# Substitutions in an antibody Fv modelled against a PqqD family protein

A helical glutamate stood out at this site on a PqqD family protein from Hyphomicrobiaceae: in the starting model, three antibody side chains converged on it. All structures were computed, and every effect on binding was inferred from those models rather than measured.

Target sequence: MLHRTVPRQAFGFFTEEMDGESVLFRLGRPKAIHLNETAALIWKLSDGTRSVQDLIDFLKAEYPDAQSDVEVDVERAVADLMRVGALLSTEAKSATP

Starting Fv: VH: QVQLQQSDAELVKPGASVKISCKASGYTFDLYFMHWVKQKPEQGLEWIGYIILGAGVTKYNEKFKGKATLTADKSSSTAYMQLNSLTSEDSAVYFCKMSPSGYWGQGTTLTVSS VL: DIVMTQSQKFMSTSLGNRVSVTCKASQNIRKRLAWFQQKPGQSPKTLIYSASTRQSGVPDRFTGSGSGTDFTLTINNVQSEDLAEYFCQQYYSFPRTFGGGTKLEIK

Here is the predicted structure of the unmutated complex.
């Protein structure tokens, strides 16, 4: 289900890098969201062209330890970012923008 | 099948900048990591950083922030590393390395000499 | 930064022998370790990743073992083409760091 979702950054969010950590800001709101490394990377890679499964497969290649919980980390990051409205979910169609 | 072709050796003066290229061919991935690695003659290897080609996302070793800038051109499948404010300590062989495939470029020798 | 130490800078052996190259990490890196081979005048080549998984095309006489902080690359039945320098690298955390290398000589 989530793995077929194609996440895309919502309008009005941007990140700042501070001491190797990423912080996500919402336009017009004072509250910032701390992003761990996985979440920061997922947000940057969510341009509406690749599914959650594609992101999992890509990150597993760089982190090839089979005992690594890359899948759970990616699922959690996407779910958390969608919960706060920073990522929108769509399903890819044959047509492109 | 995958090949990484780096630009030719460079001889430059201290204080100059140089831009080293790494062109990828023979692959099918939409996204990949391109890592850059420094090797001084008869010495070990140092990781400089990566760029995710296709997305432009970068990460740097803190030691090389301000020294190296990683960019890419998706249309030509080419990654670039610019080295600024060159000194003799920057003289080395620089490699690009693709992930997940594990292929390395042939290396680009940089000589910084007055 | 995680320090990777290869205490043996040089090793010498004869054809057909077994040699072991060691690598020690300054902290637990689980199995996030790779081994590279660099022959004279060439770029590095990946041999082993995940501590013990051979890269495609690597002969089975190369084996990797270890977990945590202590890792070993074993070369069985050493061949003349194994004349090279061998490096370990951790990819547990950033920055990625390499061992200082072990140069294998064949008498």
């Amino acid at each position: 289900m989530l793995h077929r979702t194609v996440p895309r950054q919502a309008f009005g969010f941007f990140t700042e890098e501070m001491d190797g950590e990423s912080v996500l800001f919402r336009l017009g709101r004072p509250k910032a969201i701390h992003l761990n490394e996985t979440a920061a990377l997922i947000w940057k890679l969510s341009d509406g062209t690749r599914s959650v499964q594609d992101l999992i497969d890509f990150l597993k290649a760089e982190y090839p330890d089979a005992q690594s919980d890359v899948e759970v980390d990616v699922e959690r990051a996407v779910a958390d970012l969608m919960r706060v409205g920073a990522l929108l979910s769509t399903e890819a169609k044959s047509a492109t923008p | 099948q995958v090949q990484l072709q780096q630009s030719d050796a460079e001889l430059v003066k201290p204080g100059a900048s140089v831009k080293i290229s790494c062109k990828a061919s023979g692959y099918t991935f939409d996204l990949y990591f391109m890592h850059w690695v420094k090797q001084k003659p008869e010495q070990g290897l140092e990781w400089i950083g990566y760029i995710i080609l296709g997305a432009g996302v970068t990460k740097y070793n803190e030691k090389f922030k301000g020294k190296a800038t990683l960019t890419a051109d998706k249309s030509s499948s080419t990654a670039y590393m610019q080295l600024n404010s060159l000194t003799s300590e920057d003289s080395a062989v620089y490699f690009c390395k693709m992930s997940p495939s594990g292929y390395w470029g042939q290396g680009t020798t940089l000589t910084v000499s007055s | 930064d995680i320090v990777m130490t290869q205490s043996q800078k040089f090793m010498s052996t004869s054809l057909g022998n077994r040699v072991s190259v060691t690598c020690k990490a300054s902290q637990n890196i689980r199995k996030r370790l790779a081994w590279f081979q660099q022959k004279p005048g060439q770029s590095p080549k990946t041999l082993i990743y995940s501590a013990s998984t051979r890269q495609s095309g690597v002969p089975d006489r190369f084996t990797g073992s270890g977990s945590g902080t202590d890792f070993t690359l074993t070369i069985n039945n050493v061949q003349s083409e194994d004349l090279a320098e061998y490096f370990c690298q951790q990819y547990y955390s950033f920055p990625r760091t390499f061992g200082g290398g072990t140069k294998l000589e064949i008498k």

Numbering is sequential along each chain and follows no antibody scheme. The glutamate, target Glu62, accepted hydrogen bonds from heavy-chain His35 and Ser99 and formed a salt bridge with light-chain Arg96. Nearby, the heavy chain covered target Leu45 and Phe58. Each step was compared with the working design, the best obtained up to that point.

## 1. Heavy-chain Asp30 to Gly and Phe33 to Leu

Asp30 formed a salt bridge with target Arg50, and Phe33 lay against target Phe58 and Glu62. The paired change seemed to hurt predicted binding and was dropped. The complex could no longer be modelled reliably. Losing either the charge or the aromatic ring might have been responsible.

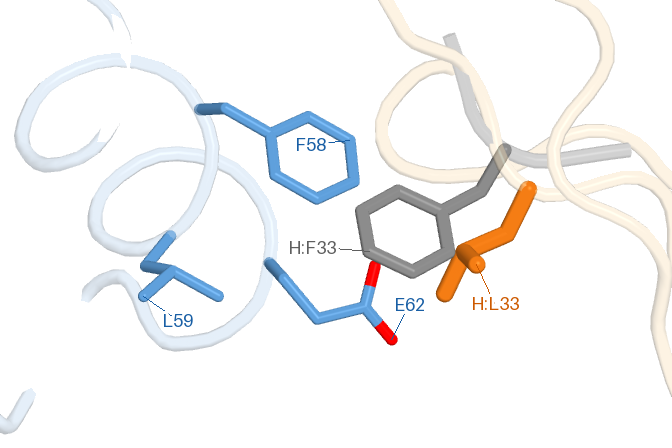
Heavy-chain Phe33 to Leu beside target Phe58, Leu59 and Glu62, with the old side chain gray, the new one orange and target residues blue. Throughout, dashed lines are the polar contacts of just the one model drawn; only those that persist from model to model count as bonds in the text.

## 2. Heavy-chain Asp30 to Glu and light-chain Tyr91 to Glu

Asp30 paired with target Arg50, while Tyr91 only grazed target Pro64. These substitutions left the modelled binder about as sticky as before and were not kept. Glu30 found no stable partner, Glu91 still grazed Pro64, and heavy-chain Pro100 left target Ala61. The Arg50 salt bridge therefore appeared dispensable.

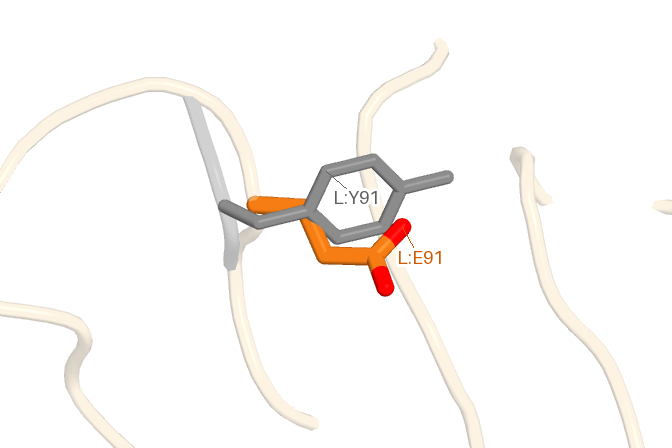
Light-chain Tyr91 to Glu, with the old binder overlaid on the new pose and no target residue near enough to draw.

## 3. Heavy-chain Phe33 to Ile

Phe33 rested on target Phe58 and Glu62. Our calculations indicated that isoleucine disfavored complex formation, so phenylalanine stayed. As in step 1, no reliable pose emerged. A smaller aliphatic side chain probably could not replace the ring's broad contact surface.

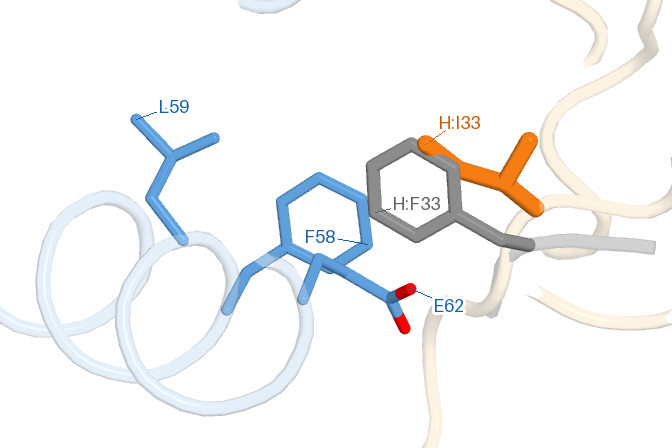
Heavy-chain Phe33 to Ile beside target Phe58, Leu59 and Glu62.

## 4. Light-chain Ser50 to Arg

Ser50, in CDR-L2, had no consistent contact with the target. The change seemed to do nothing for predicted binding and was set aside. Arginine found no partner either, which likely explained the indifference.

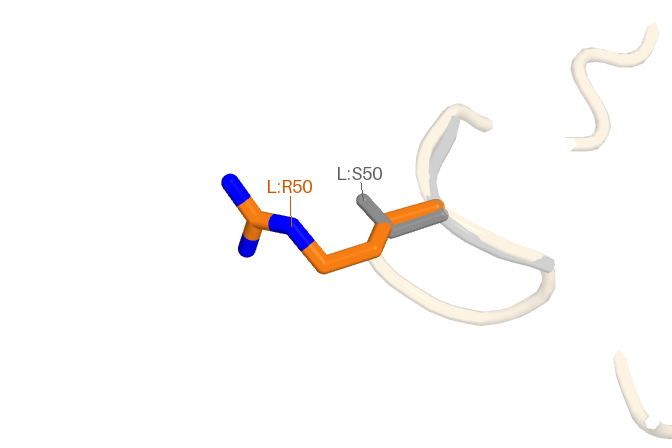
Light-chain Ser50 to Arg, with the old binder overlaid on the new pose and no target residue within drawing range.

## 5. Heavy-chain Ala55 to Ser and Ser99 to Gly

Ala55 brushed target Leu45, and Ser99, in CDR-H3, hydrogen-bonded to target Glu62. Together the substitutions made the modelled binder stickier, and both entered the working design. Ser55 still brushed Leu45. Gly99 gave up the hydrogen bond, while heavy-chain His35 now packed against Glu62. Removing a side chain may have let the glutamate settle more comfortably, although this step could not separate the two substitutions.

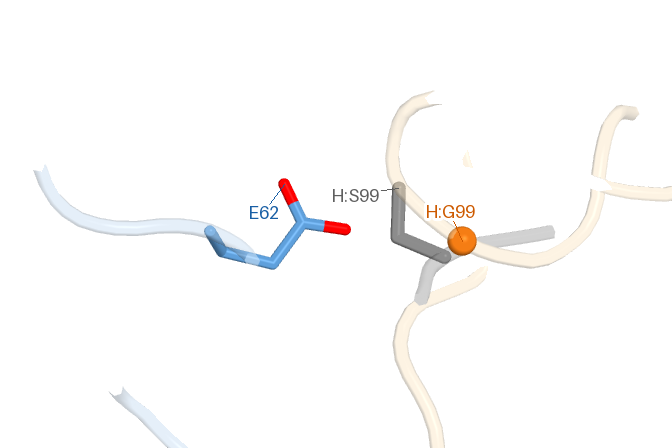
Heavy-chain Ser99 to Gly beside target Glu62.

## 6. Heavy-chain Asp30 to Asn and Pro100 to Val

Asp30 now only skimmed target Arg50, and Pro100 lay against target Ala61 and Glu62. Our calculations indicated that the pair was roughly neutral toward complex formation, and it was not retained. Asn30 made no lasting contact, and Val100 packed on target Pro64 instead. New hydrogen bonds joined the heavy-chain Gly54 backbone to Arg50 and light-chain Tyr91 to the Pro64 backbone. Gains and losses may have cancelled.

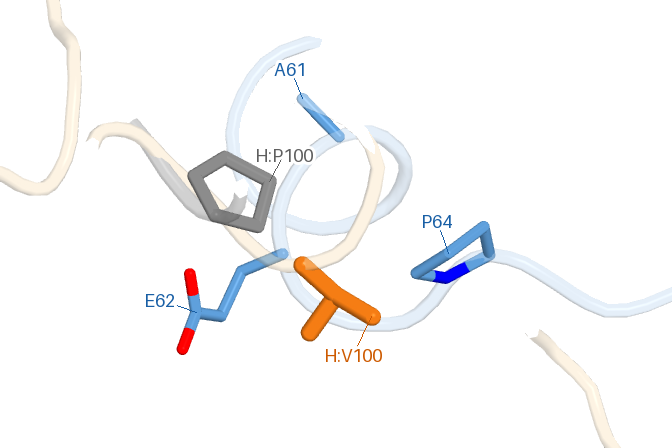
Heavy-chain Pro100 to Val beside target Ala61, Glu62 and Pro64.

## 7. Heavy-chain Tyr50 to Phe and light-chain Tyr91 to Gln

Tyr50 hydrogen-bonded to target Tyr63, while Tyr91 lightly touched target Ala61 and Glu62. The combination seemed to weaken predicted binding and was discarded. Phe50, lacking the hydroxyl, packed on target Leu41. Gln91 had no stable contact, and heavy-chain His35 lost its packing against Glu62. Either substitution could have carried the cost.

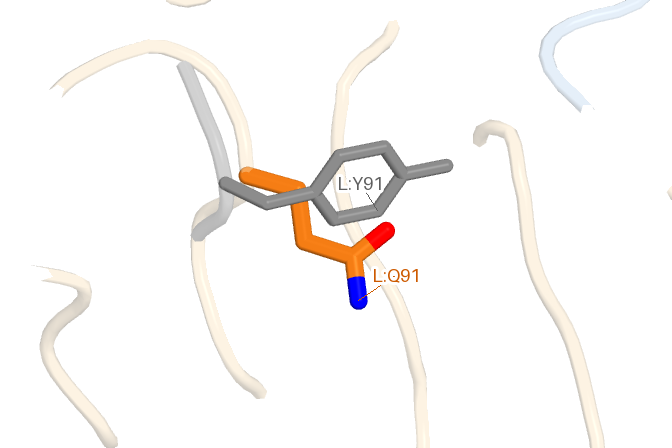
Light-chain Tyr91 to Gln, with the old binder overlaid on the new pose and no target residue close enough to show.

## 8. Heavy-chain Val57 to Phe

Val57, in CDR-H2, leaned on target Lys44. Phenylalanine rendered the binder stickier in the model and was carried forward. The ring kept the Lys44 contact and also reached target Leu45, presumably burying more of that helix's nonpolar surface.

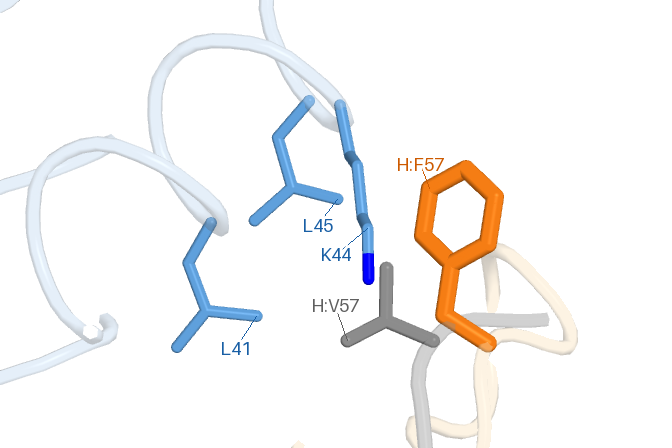
Heavy-chain Val57 to Phe beside target Leu41, Lys44 and Leu45.

## 9. Light-chain Tyr91 to His

In the working design, Tyr91 now packed against target Tyr63 and Pro64. Our calculations indicated that histidine strongly disfavored complex formation, and it was rejected. His91 made only glancing contact with target Glu62, Tyr63 and Pro64, and light-chain Arg96 lost both its hydrogen bond and its packing with Tyr63. Tyrosine had apparently become important once seated on this loop, having been replaceable in step 2 when it scarcely reached it.

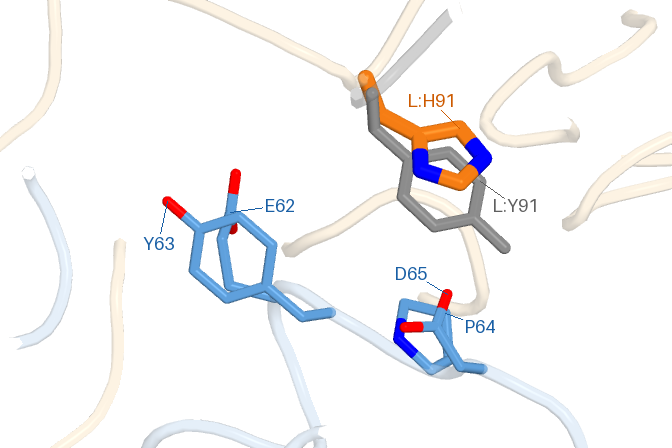
Light-chain Tyr91 to His beside target Glu62, Tyr63, Pro64 and Asp65.

## 10. Heavy-chain Phe29 to Lys

Phe29, in CDR-H1, made no regular contact with the target. The change seemed to help predicted binding and joined the working design. Lys29 just reached target Asp57, while target Arg50 exchanged its salt bridge with heavy-chain Asp30 for a hydrogen bond to the heavy-chain Gly54 backbone. Charge attraction or a repositioned loop may have contributed, but so faint a contact did not establish the cause.

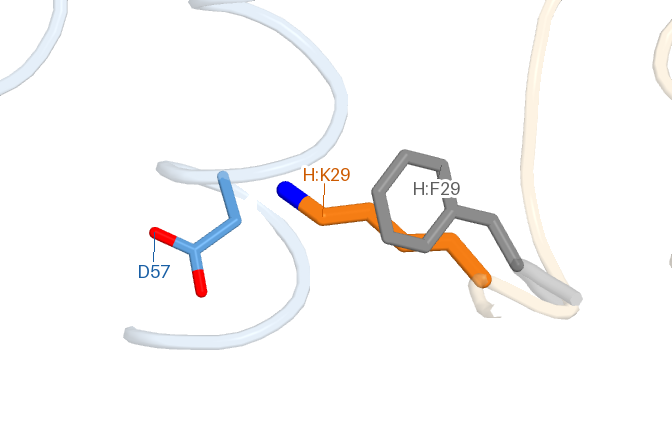
Heavy-chain Phe29 to Lys beside target Asp57.

## 11. Light-chain Tyr49 to Phe and Tyr92 to Trp

The framework residue Tyr49 rested on target Pro64, and Tyr92 grazed target Glu37 and Tyr63. The substitutions made the modelled binder no more or less sticky and were not adopted. Phe49 preserved the proline contact, suggesting that the hydroxyl was unnecessary, and Trp92 only brushed Tyr63.

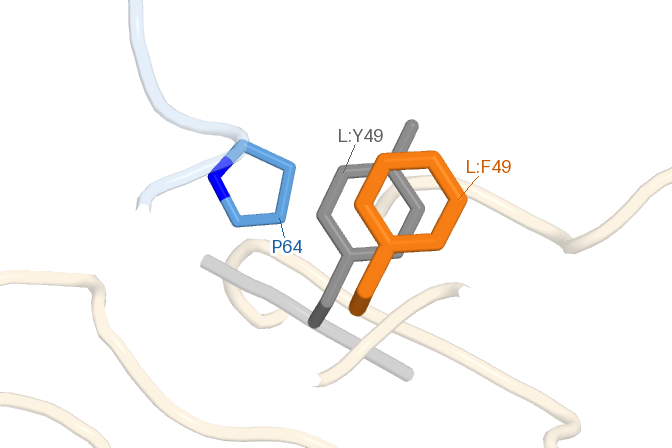
Light-chain Tyr49 to Phe beside target Pro64.

## 12. Heavy-chain His35 to Tyr and light-chain Ser50 to Thr

His35 hydrogen-bonded to target Glu62. Ser50 by now touched target Asp65 and hydrogen-bonded to the target Ala66 backbone. Our calculations indicated that the pair greatly disfavored complex formation, so both were dropped. Tyr35 still bonded to Glu62, but Thr50 kept only the Asp65 contact. Heavy-chain Phe57 left target Leu45, and both heavy-chain Pro100 and light-chain Tyr91 lost interactions with target Pro64. Added bulk at either position may have unseated the interface.

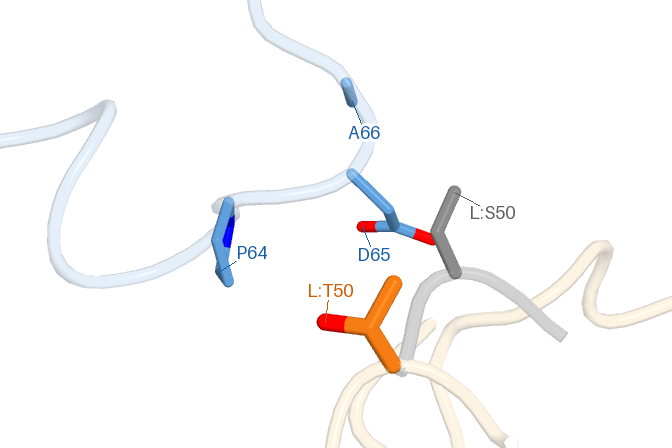
Light-chain Ser50 to Thr beside target Pro64, Asp65 and Ala66.

## 13. Heavy-chain Leu31 to Gly

Leu31 nestled among target Leu45, Arg50 and Phe58. The change seemed to hurt predicted binding, and leucine stayed. Gly31 scarcely reached Arg50 and Phe58, heavy-chain Phe33 and Ile52 also lost their packing on Phe58, and the heavy-chain Gly54 bond to Arg50 disappeared. Leucine probably held this largely hydrophobic cluster together.

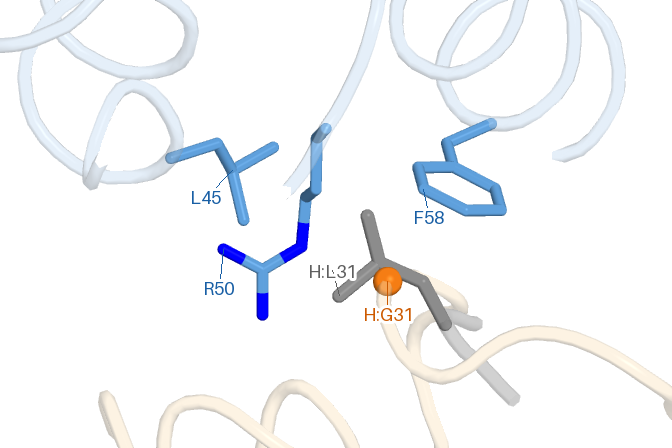
Heavy-chain Leu31 to Gly beside target Leu45, Arg50 and Phe58.

## 14. Heavy-chain Gly99 to Ser

Gly99 lightly touched target Ala61 and Glu62. Restoring serine rendered the modelled binder far less sticky, so glycine was kept. The hydrogen bond to Glu62 returned, but the pose shifted. In the heavy chain, Asp30, Tyr50 and Ser55 gained contacts with target Arg50, Tyr63 and Lys44, respectively, while Gly54, Phe57 and Pro100 lost theirs with target Arg50, Leu45 and Glu62. Room at position 99 thus seemed worth more than a hydrogen bond, implicating glycine in the gain at step 5.

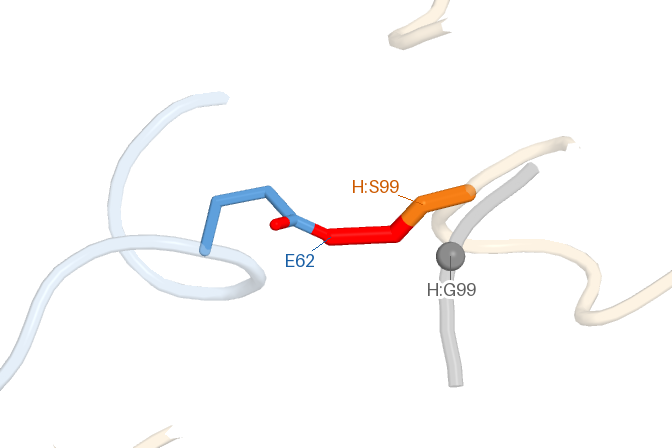
Heavy-chain Gly99 to Ser beside target Glu62, with the old binder overlaid on the new pose.

## 15. Heavy-chain Tyr50 to His and light-chain Arg32 to Tyr

Tyr50 only skimmed target Leu41, whereas Arg32 lay on target Tyr63 and formed a salt bridge with target Asp65. Our calculations indicated that the pair sharply disfavored complex formation, and it was discarded. His50 had no stable contact. Tyr32 packed against Tyr63 and Asp65 but could not supply a positive charge. The lost salt bridge was a plausible cause, though the heavy-chain substitution could not be excluded.

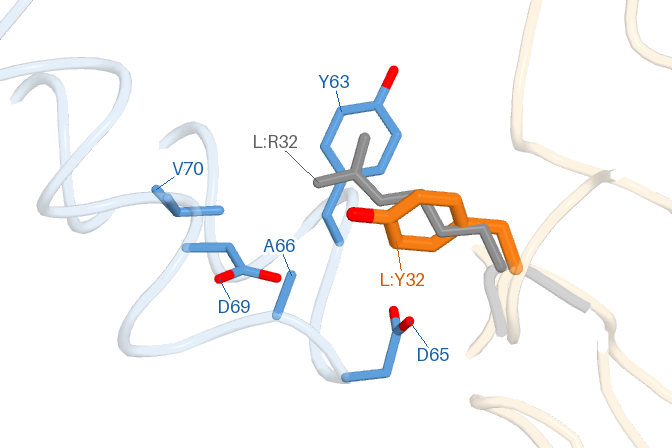
Light-chain Arg32 to Tyr beside target Tyr63, Asp65, Ala66, Asp69 and Val70.

## 16. Heavy-chain Tyr50 to Phe and light-chain Phe94 to Lys

Tyr50 grazed target Leu41, and Phe94 rested against target Glu37. The combination seemed to hurt predicted binding severely and was rejected. Lys94 formed a salt bridge with Glu37, but Phe50 made no consistent contact. Heavy-chain Phe57 moved from target Leu45 to Leu41, heavy-chain Lys74 approached the like-charged target Arg50, and heavy-chain Pro100 and light-chain Tyr91 lost interactions with target Pro64. The new ion pair apparently could not offset this rearrangement, which either substitution might have caused.

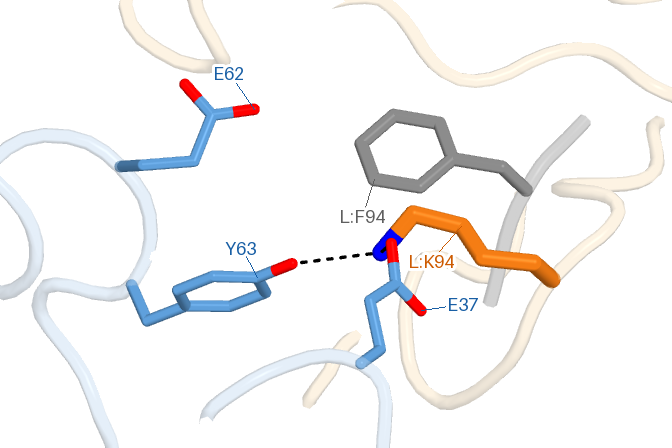
Light-chain Phe94 to Lys beside target Glu37, Glu62 and Tyr63.

## 17. Light-chain Ser93 to Tyr

Ser93 made marginal contact with target Glu37. Tyrosine left the modelled binder about equally sticky and was not kept. It found no stable partner, suggesting that this position lay at the margin of the interface.

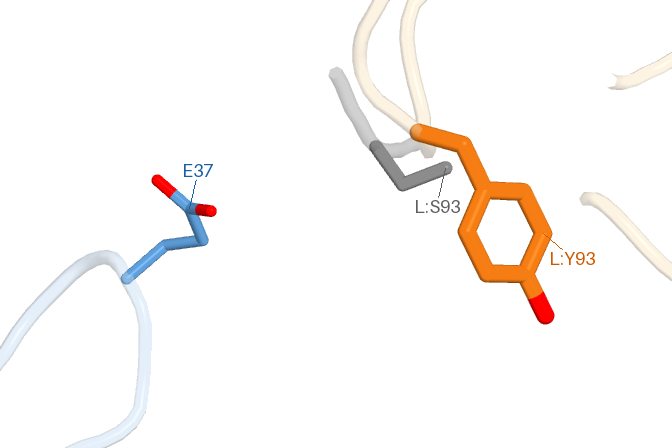
Light-chain Ser93 to Tyr beside target Glu37.

## The final design and what the predictions favor

The best design carried four heavy-chain substitutions: Phe29 to Lys, Ala55 to Ser, Val57 to Phe and Ser99 to Gly. It was predicted to bind far better than the starting Fv, with a confidently modelled interface.

Final Fv: VH: QVQLQQSDAELVKPGASVKISCKASGYTKDLYFMHWVKQKPEQGLEWIGYIILGSGFTKYNEKFKGKATLTADKSSSTAYMQLNSLTSEDSAVYFCKMGPSGYWGQGTTLTVSS VL: DIVMTQSQKFMSTSLGNRVSVTCKASQNIRKRLAWFQQKPGQSPKTLIYSASTRQSGVPDRFTGSGSGTDFTLTINNVQSEDLAEYFCQQYYSFPRTFGGGTKLEIK

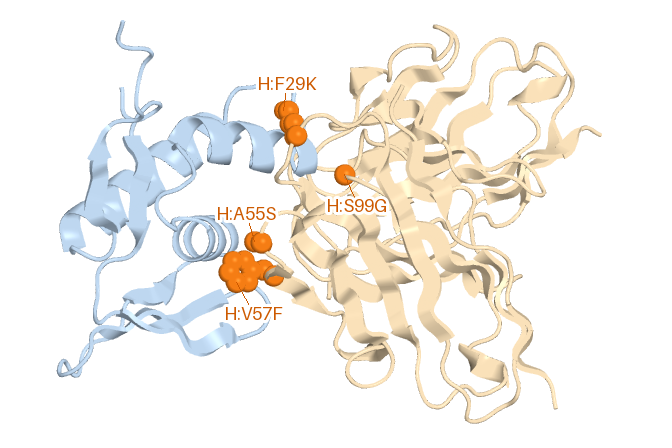
The final complex, with the target pale blue, the binder pale orange and side chains that differ from the start as orange spheres.

The predictions favored broad hydrophobic cover of target Leu41, Lys44, Leu45 and Phe58, supplied by heavy-chain Leu31, Ile52 and the rings of Phe33 and Phe57. At target Glu62, they favored heavy-chain His35 and light-chain Arg96 as polar partners, with glycine leaving room at heavy-chain position 99. Heavy-chain Lys29 was also preferred, for less certain reasons.

On the target loop from Tyr63 to Ala66, the favored arrangement combined aromatic rings at light-chain positions 49 and 91, a backbone-bonding light-chain Ser50, and packing by heavy-chain Pro100. Light-chain Arg32 and Arg30 paired with target Asp65 and Asp69, respectively, and light-chain Phe94 covered target Glu37.

The calculations argued against shrinking heavy-chain Leu31, Phe33 or a well-seated light-chain Tyr91, and against restoring serine at heavy-chain position 99. Replacing heavy-chain Tyr50 or His35, or light-chain Arg32, Ser50 (once engaged) or Phe94, also warranted caution, although those losses came only from paired substitutions. An added hydrogen bond or salt bridge was not favored when the surrounding packing was disturbed.